Q: The target is a TNase-like domain-containing protein from Bacteria candidate phyla, with this sequence: MSPFIVSAVSEVDAFRVMYGWKMGSRSGAFIRLANYHGPRKGNPGYEKAVKMLTALVLGKRIHVGKVVKVKGKDLVAEIFVNGRNLNEYLN

The starting design is an 86-residue minibinder: NLEDYVNLSDEELKEVTKDPDGFDLRMSLRTLRKMGNKDIAKQVVKIVEEGGSPFDVFDFLKKNLSPKEFKRYLRENQKLHLEELQ

How does it sit?

A: Every structure and binding effect here is computed, not measured. The binder's Asp24, in helix 1, forms a salt bridge with target Arg16. In helix 3, Pro54, Phe55 and Phe58 gather around target Ile5, while helix 4 lies along the target strand from Ser7 to Ser10. Each design is compared with its parent, the best design so far.

Q: Binder Tyr5 has no steady contact, while Asp24 and Pro54 both rest on target Met18 and Tyr19. How's predicted binding affected by Y5F, D24E and P54E together?

A: Very negatively, and no reliable pose emerges. A charge beside hydrophobic residues may be costly, but the replacements can't be separated here.

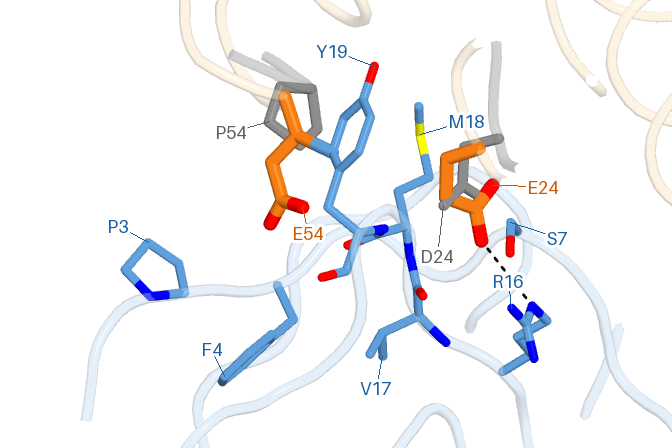
D24E and P54E near target Arg16, Met18 and Tyr19, with old side chains gray, new ones orange and target residues blue. Dashes in these pictures mark polar contacts in a single prediction; the text goes by what most predictions agree on, which may be fewer bonds.

Q: Binder Leu2 has no steady contact, Lys18 grazes target Tyr19, and Gly52 hydrogen-bonds to that tyrosine through its backbone. With L2N, K18V and G52Y, does the binder hold on any differently?

A: Yes, it's predicted to lose much of its hold, with no clear placement. A ring may not fit where glycine sits, though that isn't isolated.

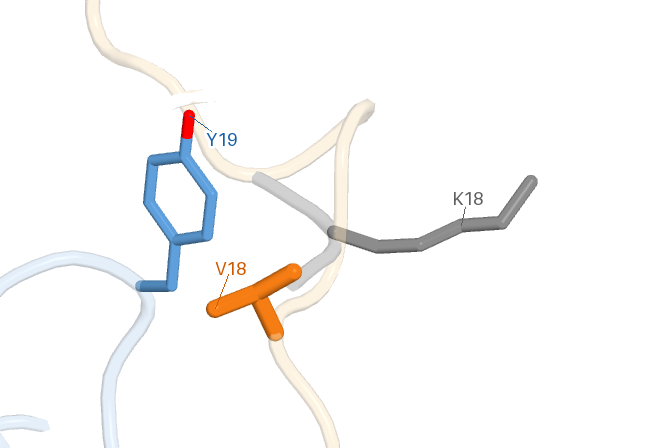
K18V beside target Tyr19, overlaid on the parent's pose.

Q: Leu74, in binder helix 4, lies against target Gly59. What consequence does L74K have?

A: Predicted binding becomes weaker, and the pose uncertain. Leucine probably covers the backbone at glycine better than charged, flexible lysine does.

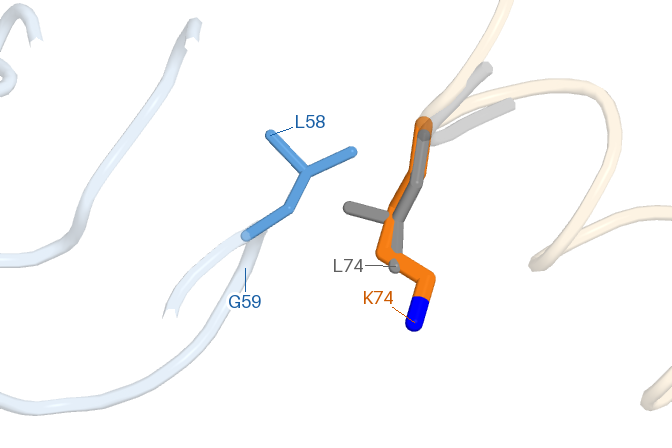
L74K near target Leu58 and Gly59.

Q: Besides its salt bridge, binder Asp24 hydrogen-bonds to the backbone of target Tyr19. D24L would impair recognition. True?

A: True, severely, in the prediction. No dependable pose remains, plausibly because leucine can make neither polar bond.

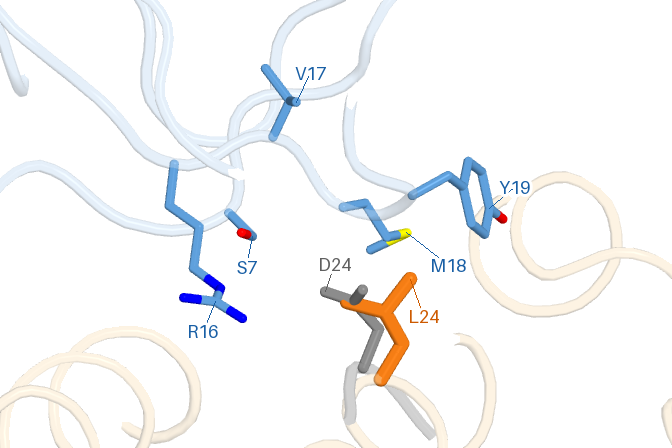
D24L near target Arg16, Met18 and Tyr19.

Q: How's binding affected by D24E alone, which keeps the charge facing target Arg16?

A: Very negatively, with the predicted pose unresolved. Charge seems insufficient: an extra methylene may stop the carboxylate from meeting both arginine and backbone.

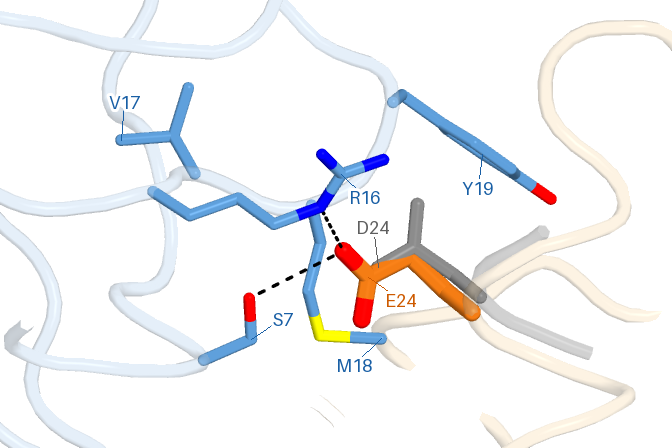
D24E near target Arg16, Met18 and Tyr19.

Q: Binder Lys18 brushes target Tyr19, and Asp19 and Asp24 lean on it. If we swap in K18A, D19Y and D24E, does the hold change?

A: Yes, the modelled hold weakens, though less than with D24E alone. Without a trustworthy pose, that difference is unexplained.

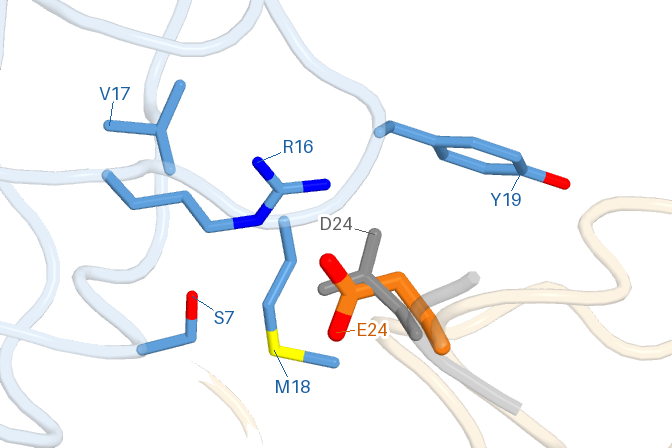
D24E with target Ser7, Arg16 and Tyr19.

Q: Binder Pro54 nestles against target Ile5, Met18 and Tyr19. What does P54V do to binding?

A: It's predicted to weaken, leaving the placement unclear. Valine is also hydrophobic, so proline's shape or rigidity probably matters.

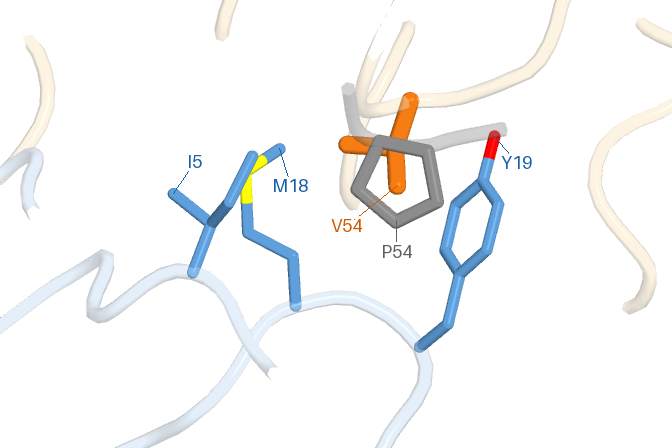
P54V near target Ile5, Met18 and Tyr19.

Q: Binder Phe58 touches target Ile5, Met18 and Gly59. F58M would impair recognition. True?

A: Not true; predicted recognition improves greatly, and this becomes the parent. Met58 keeps target Ile5 and Met18 but leaves Gly59. A flexible chain may fit this hydrophobic patch better than a rigid ring.

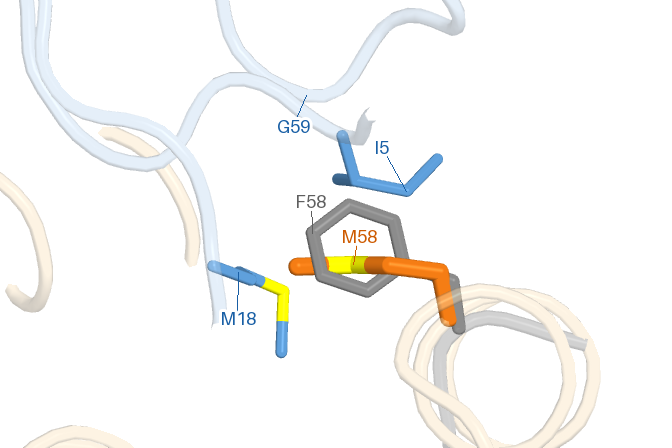
F58M near target Ile5, Met18 and Gly59.

Q: Binder Asp24 still bonds to target Arg16 and Tyr19. How's binding affected by D24S?

A: Negatively, by prediction. The pose shifts, Ser24 hydrogen-bonds to target Arg16, and binder Asp21 takes over the salt bridge. That apparently doesn't repay the contacts lost here with target Met18 and Tyr19, or those lost along binder helix 4.

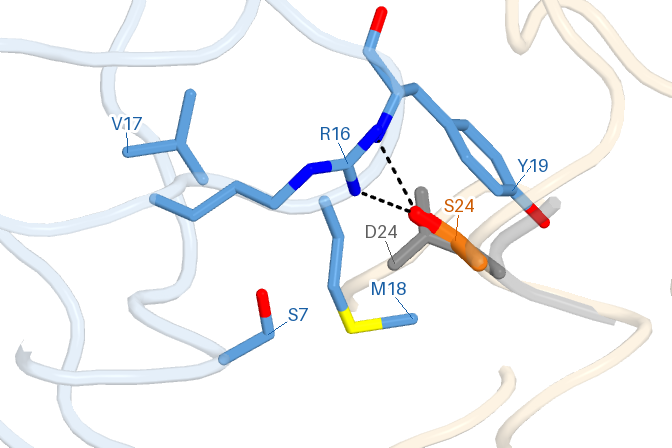
D24S near target Arg16, Met18 and Tyr19.

Q: Binder Pro20, in a loop, now only skims target Tyr19. Does the P20Q variant hold on differently?

A: Not really; the computed hold is similar, so the parent stays. Gln20 hydrogen-bonds to target Arg16 and rests on Tyr19, but the binder moves and its His81 loses hydrogen bonds to target Ser7 and Arg16. Gains and losses may cancel.

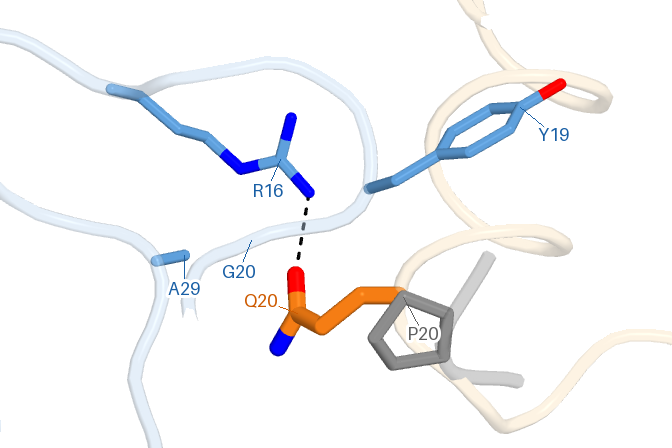
P20Q near target Arg16 and Tyr19.

Q: What consequence does K18Q have, given that binder lysine's glancing contact with target Tyr19?

A: Essentially none for predicted binding, and it isn't kept. The pose shifts and Gln18 has no steady partner, suggesting that the contact matters little.

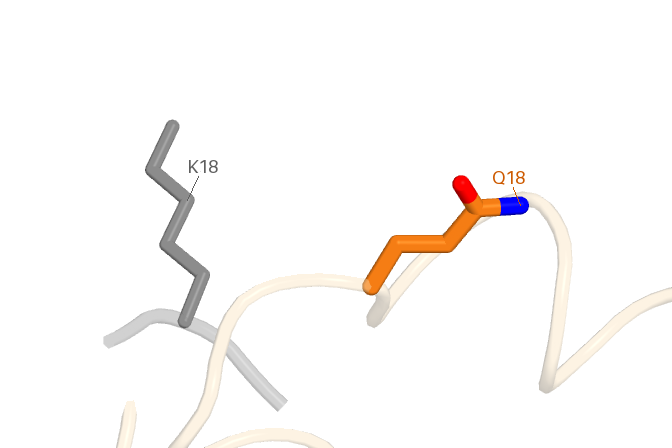
K18Q, with the parent overlaid on the new pose.

Q: Binder Leu2 grazes target Val68, Lys69 and Val70, while Pro20 and Val57 graze target Tyr19. L2H, P20I and V57D would impair recognition. True?

A: True, as modelled. His2 has no steady contact, Ile20 meets target Tyr19, and Asp57 hydrogen-bonds to that tyrosine. However, the shifted binder loses Pro54's packing against target Ile5 and His81's bond to target Arg16, which may outweigh the gains.

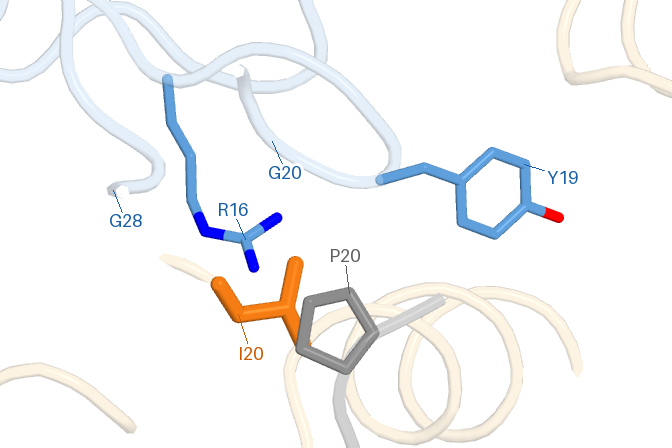
P20I near target Arg16 and Tyr19.

Q: In this parent, Val6 and Glu15 lack steady contacts. Its Gln78 touches target Ala8 and Leu58 and hydrogen-bonds to the backbone of target Val9. How's binding affected by V6A, E15F and Q78D?

A: Positively, in the prediction, and all three carry forward. Ala6 brushes target Arg26, Phe15 meets target Phe4, and Asp78 keeps glutamine's contacts. The binder resettles, bringing its Tyr5 onto target Lys69 and its Leu13 onto target Phe4 and Trp21. Added hydrophobic burial may explain the gain, but no single replacement can be credited.

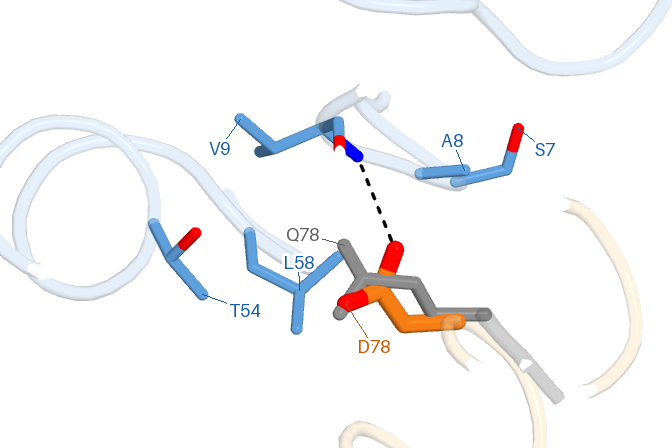
Q78D near target Ala8, Val9 and Leu58.

Q: Binder Asp4 shares a backbone hydrogen bond with target Val70, Asp24 pairs with target Arg16, and His81 touches target Ser7, Ala8 and Arg16. Do D4F, D24Q and H81K change the hold?

A: Yes, the predicted hold drops sharply, with no credible pose. Losing Asp24 is a likely contributor, given its single replacements.

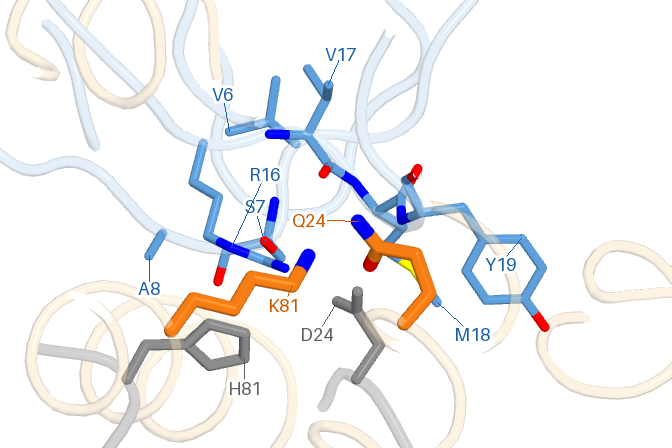
D24Q and H81K near target Ser7, Arg16 and Tyr19, overlaid on the parent's pose.

Q: Binder Glu3 hydrogen-bonds through its backbone to target Arg26, which Ala6 brushes, and binder Leu8 lies against target Met23 and Lys69. What follows from E3F, A6N and L8N?

A: Predicted binding becomes much weaker, and the placement uncertain. Making Leu8 polar may loosen this loop, though the other replacements could contribute.

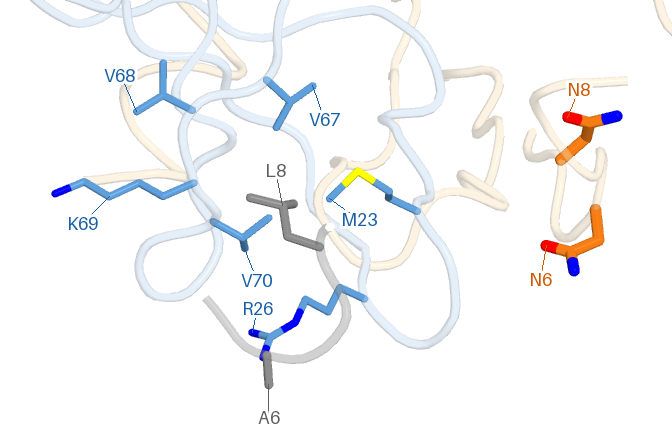
L8N and A6N near target Met23, Arg26 and Lys69, overlaid on the parent's pose.

Q: Binder Leu13 sits among target Ser2, Phe4, Trp21, Met23, Val64 and Leu75. L13I would impair recognition. True?

A: True, predicted recognition suffers. Ile13 keeps a backbone bond to target Ser2 and gains target Val67, but stops packing against Ser2 and Trp21. Binder Phe15 also leaves target Phe4. Branching nearer the backbone seems to suit this pocket less well.

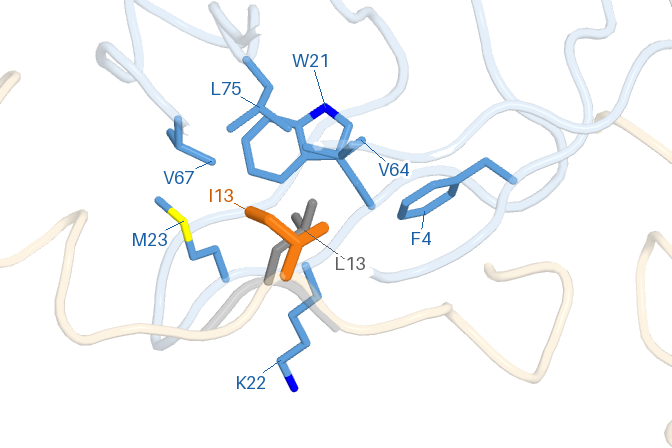
L13I near target Phe4, Trp21 and Met23.

Q: Binder Phe55 covers target Pro3, Phe4, Ile5 and Arg61, while Asp4 and Asp78 bond to target Val70 and Val9, respectively. How's binding affected by D4E, F55M and D78A?

A: Very negatively, as computed, with no reliable pose. Removing the broad ring or Asp78's hydrogen-bonding group could each be responsible.

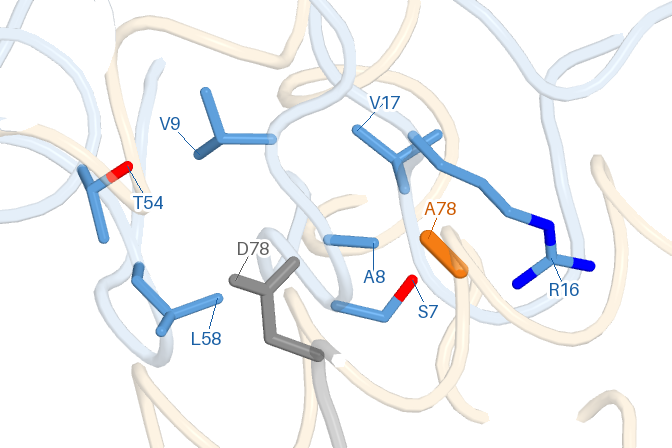
D78A near target Ala8, Val9 and Leu58, overlaid on the parent's pose.

Q: Binder Leu8 touches target Met23 and Lys69, Lys18 skims target Tyr19, and Phe55 covers the patch around target Phe4. With L8P, K18L and F55I, does the binder hold on differently?

A: Yes, it's predicted to hold far less well. In a shifted pose, Pro8 keeps leucine's partners and Leu18 reaches target Phe4 and Tyr19, but Ile55 has no steady contact. Binder Tyr5 also leaves target Lys69, and Leu13 leaves target Ser2. The missing ring is a plausible cause, though not isolated.

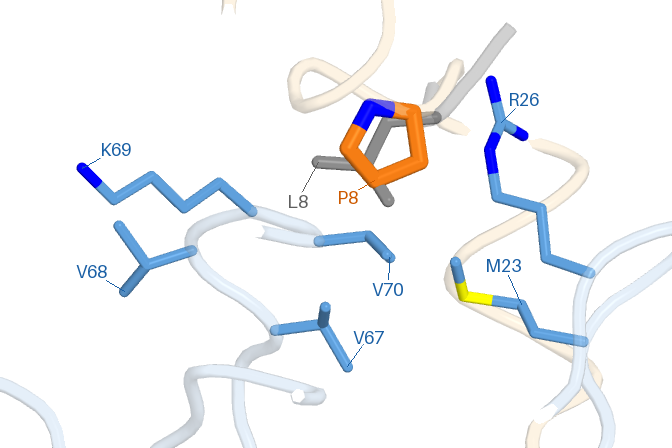
L8P near target Met23 and Lys69.

Q: Binder His81, in helix 4, rests against target Ser7, Ala8 and Arg16. What consequence does H81Q have?

A: Predicted binding becomes stronger, and the replacement is kept. Gln81 hydrogen-bonds to target Ser7 and Arg16, while binder Leu82 gains target Ala8 and Val9. A flexible amide probably fits these polar partners better and lets the helix settle.

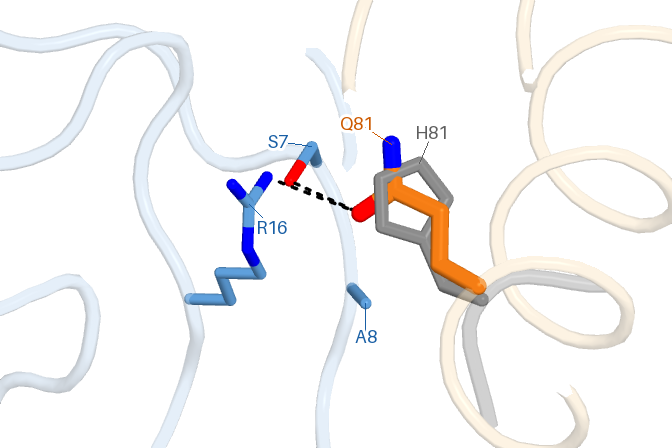
H81Q near target Ser7, Ala8 and Arg16.

Q: Which design is best overall?

A: The one carrying V6A, E15F, F58M, Q78D and H81Q, predicted to bind far better than the start, with a confidently modelled interface: NLEDYANLSDEELKFVTKDPDGFDLRMSLRTLRKMGNKDIAKQVVKIVEEGGSPFDVMDFLKKNLSPKEFKRYLRENDKLQLEELQ

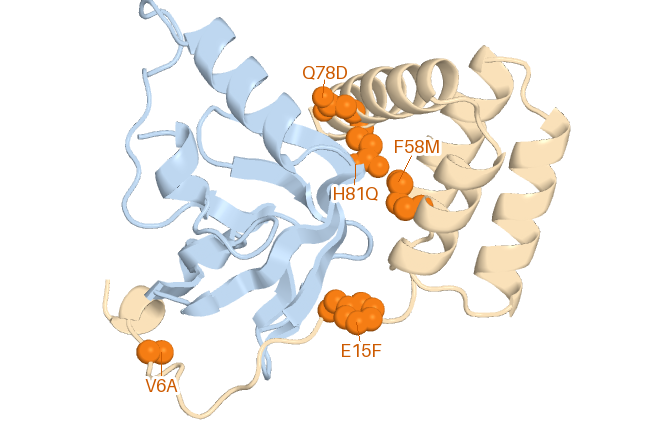
The final complex, with the target pale blue, the binder pale orange and side chains that differ from the start as orange spheres.

Q: What does this target want from a binder?

A: The predictions favor aspartate at binder position 24, linking target Arg16 to the backbone of target Tyr19. Longer, hydrophobic and small neutral side chains all fare worse there.

Around target Ile5 and Met18, they favor a shaped hydrophobic face on the binder: rigid Pro54, flexible Met58 and probably aromatic Phe55. Helix 4 does best with nonpolar Leu74 and hydrogen-bonding Gln81, with Asp78 reaching the target's backbone. In the binder's opening loop, Leu13 suits the pocket by target Phe4 and Trp21, while support for Leu8 and Phe15 comes only from combined replacements.

They disfavor lysine at binder position 74 and beta-branched side chains at 13 and 54. New contacts from position 20 bring no predicted gain in designs that lose established ones elsewhere.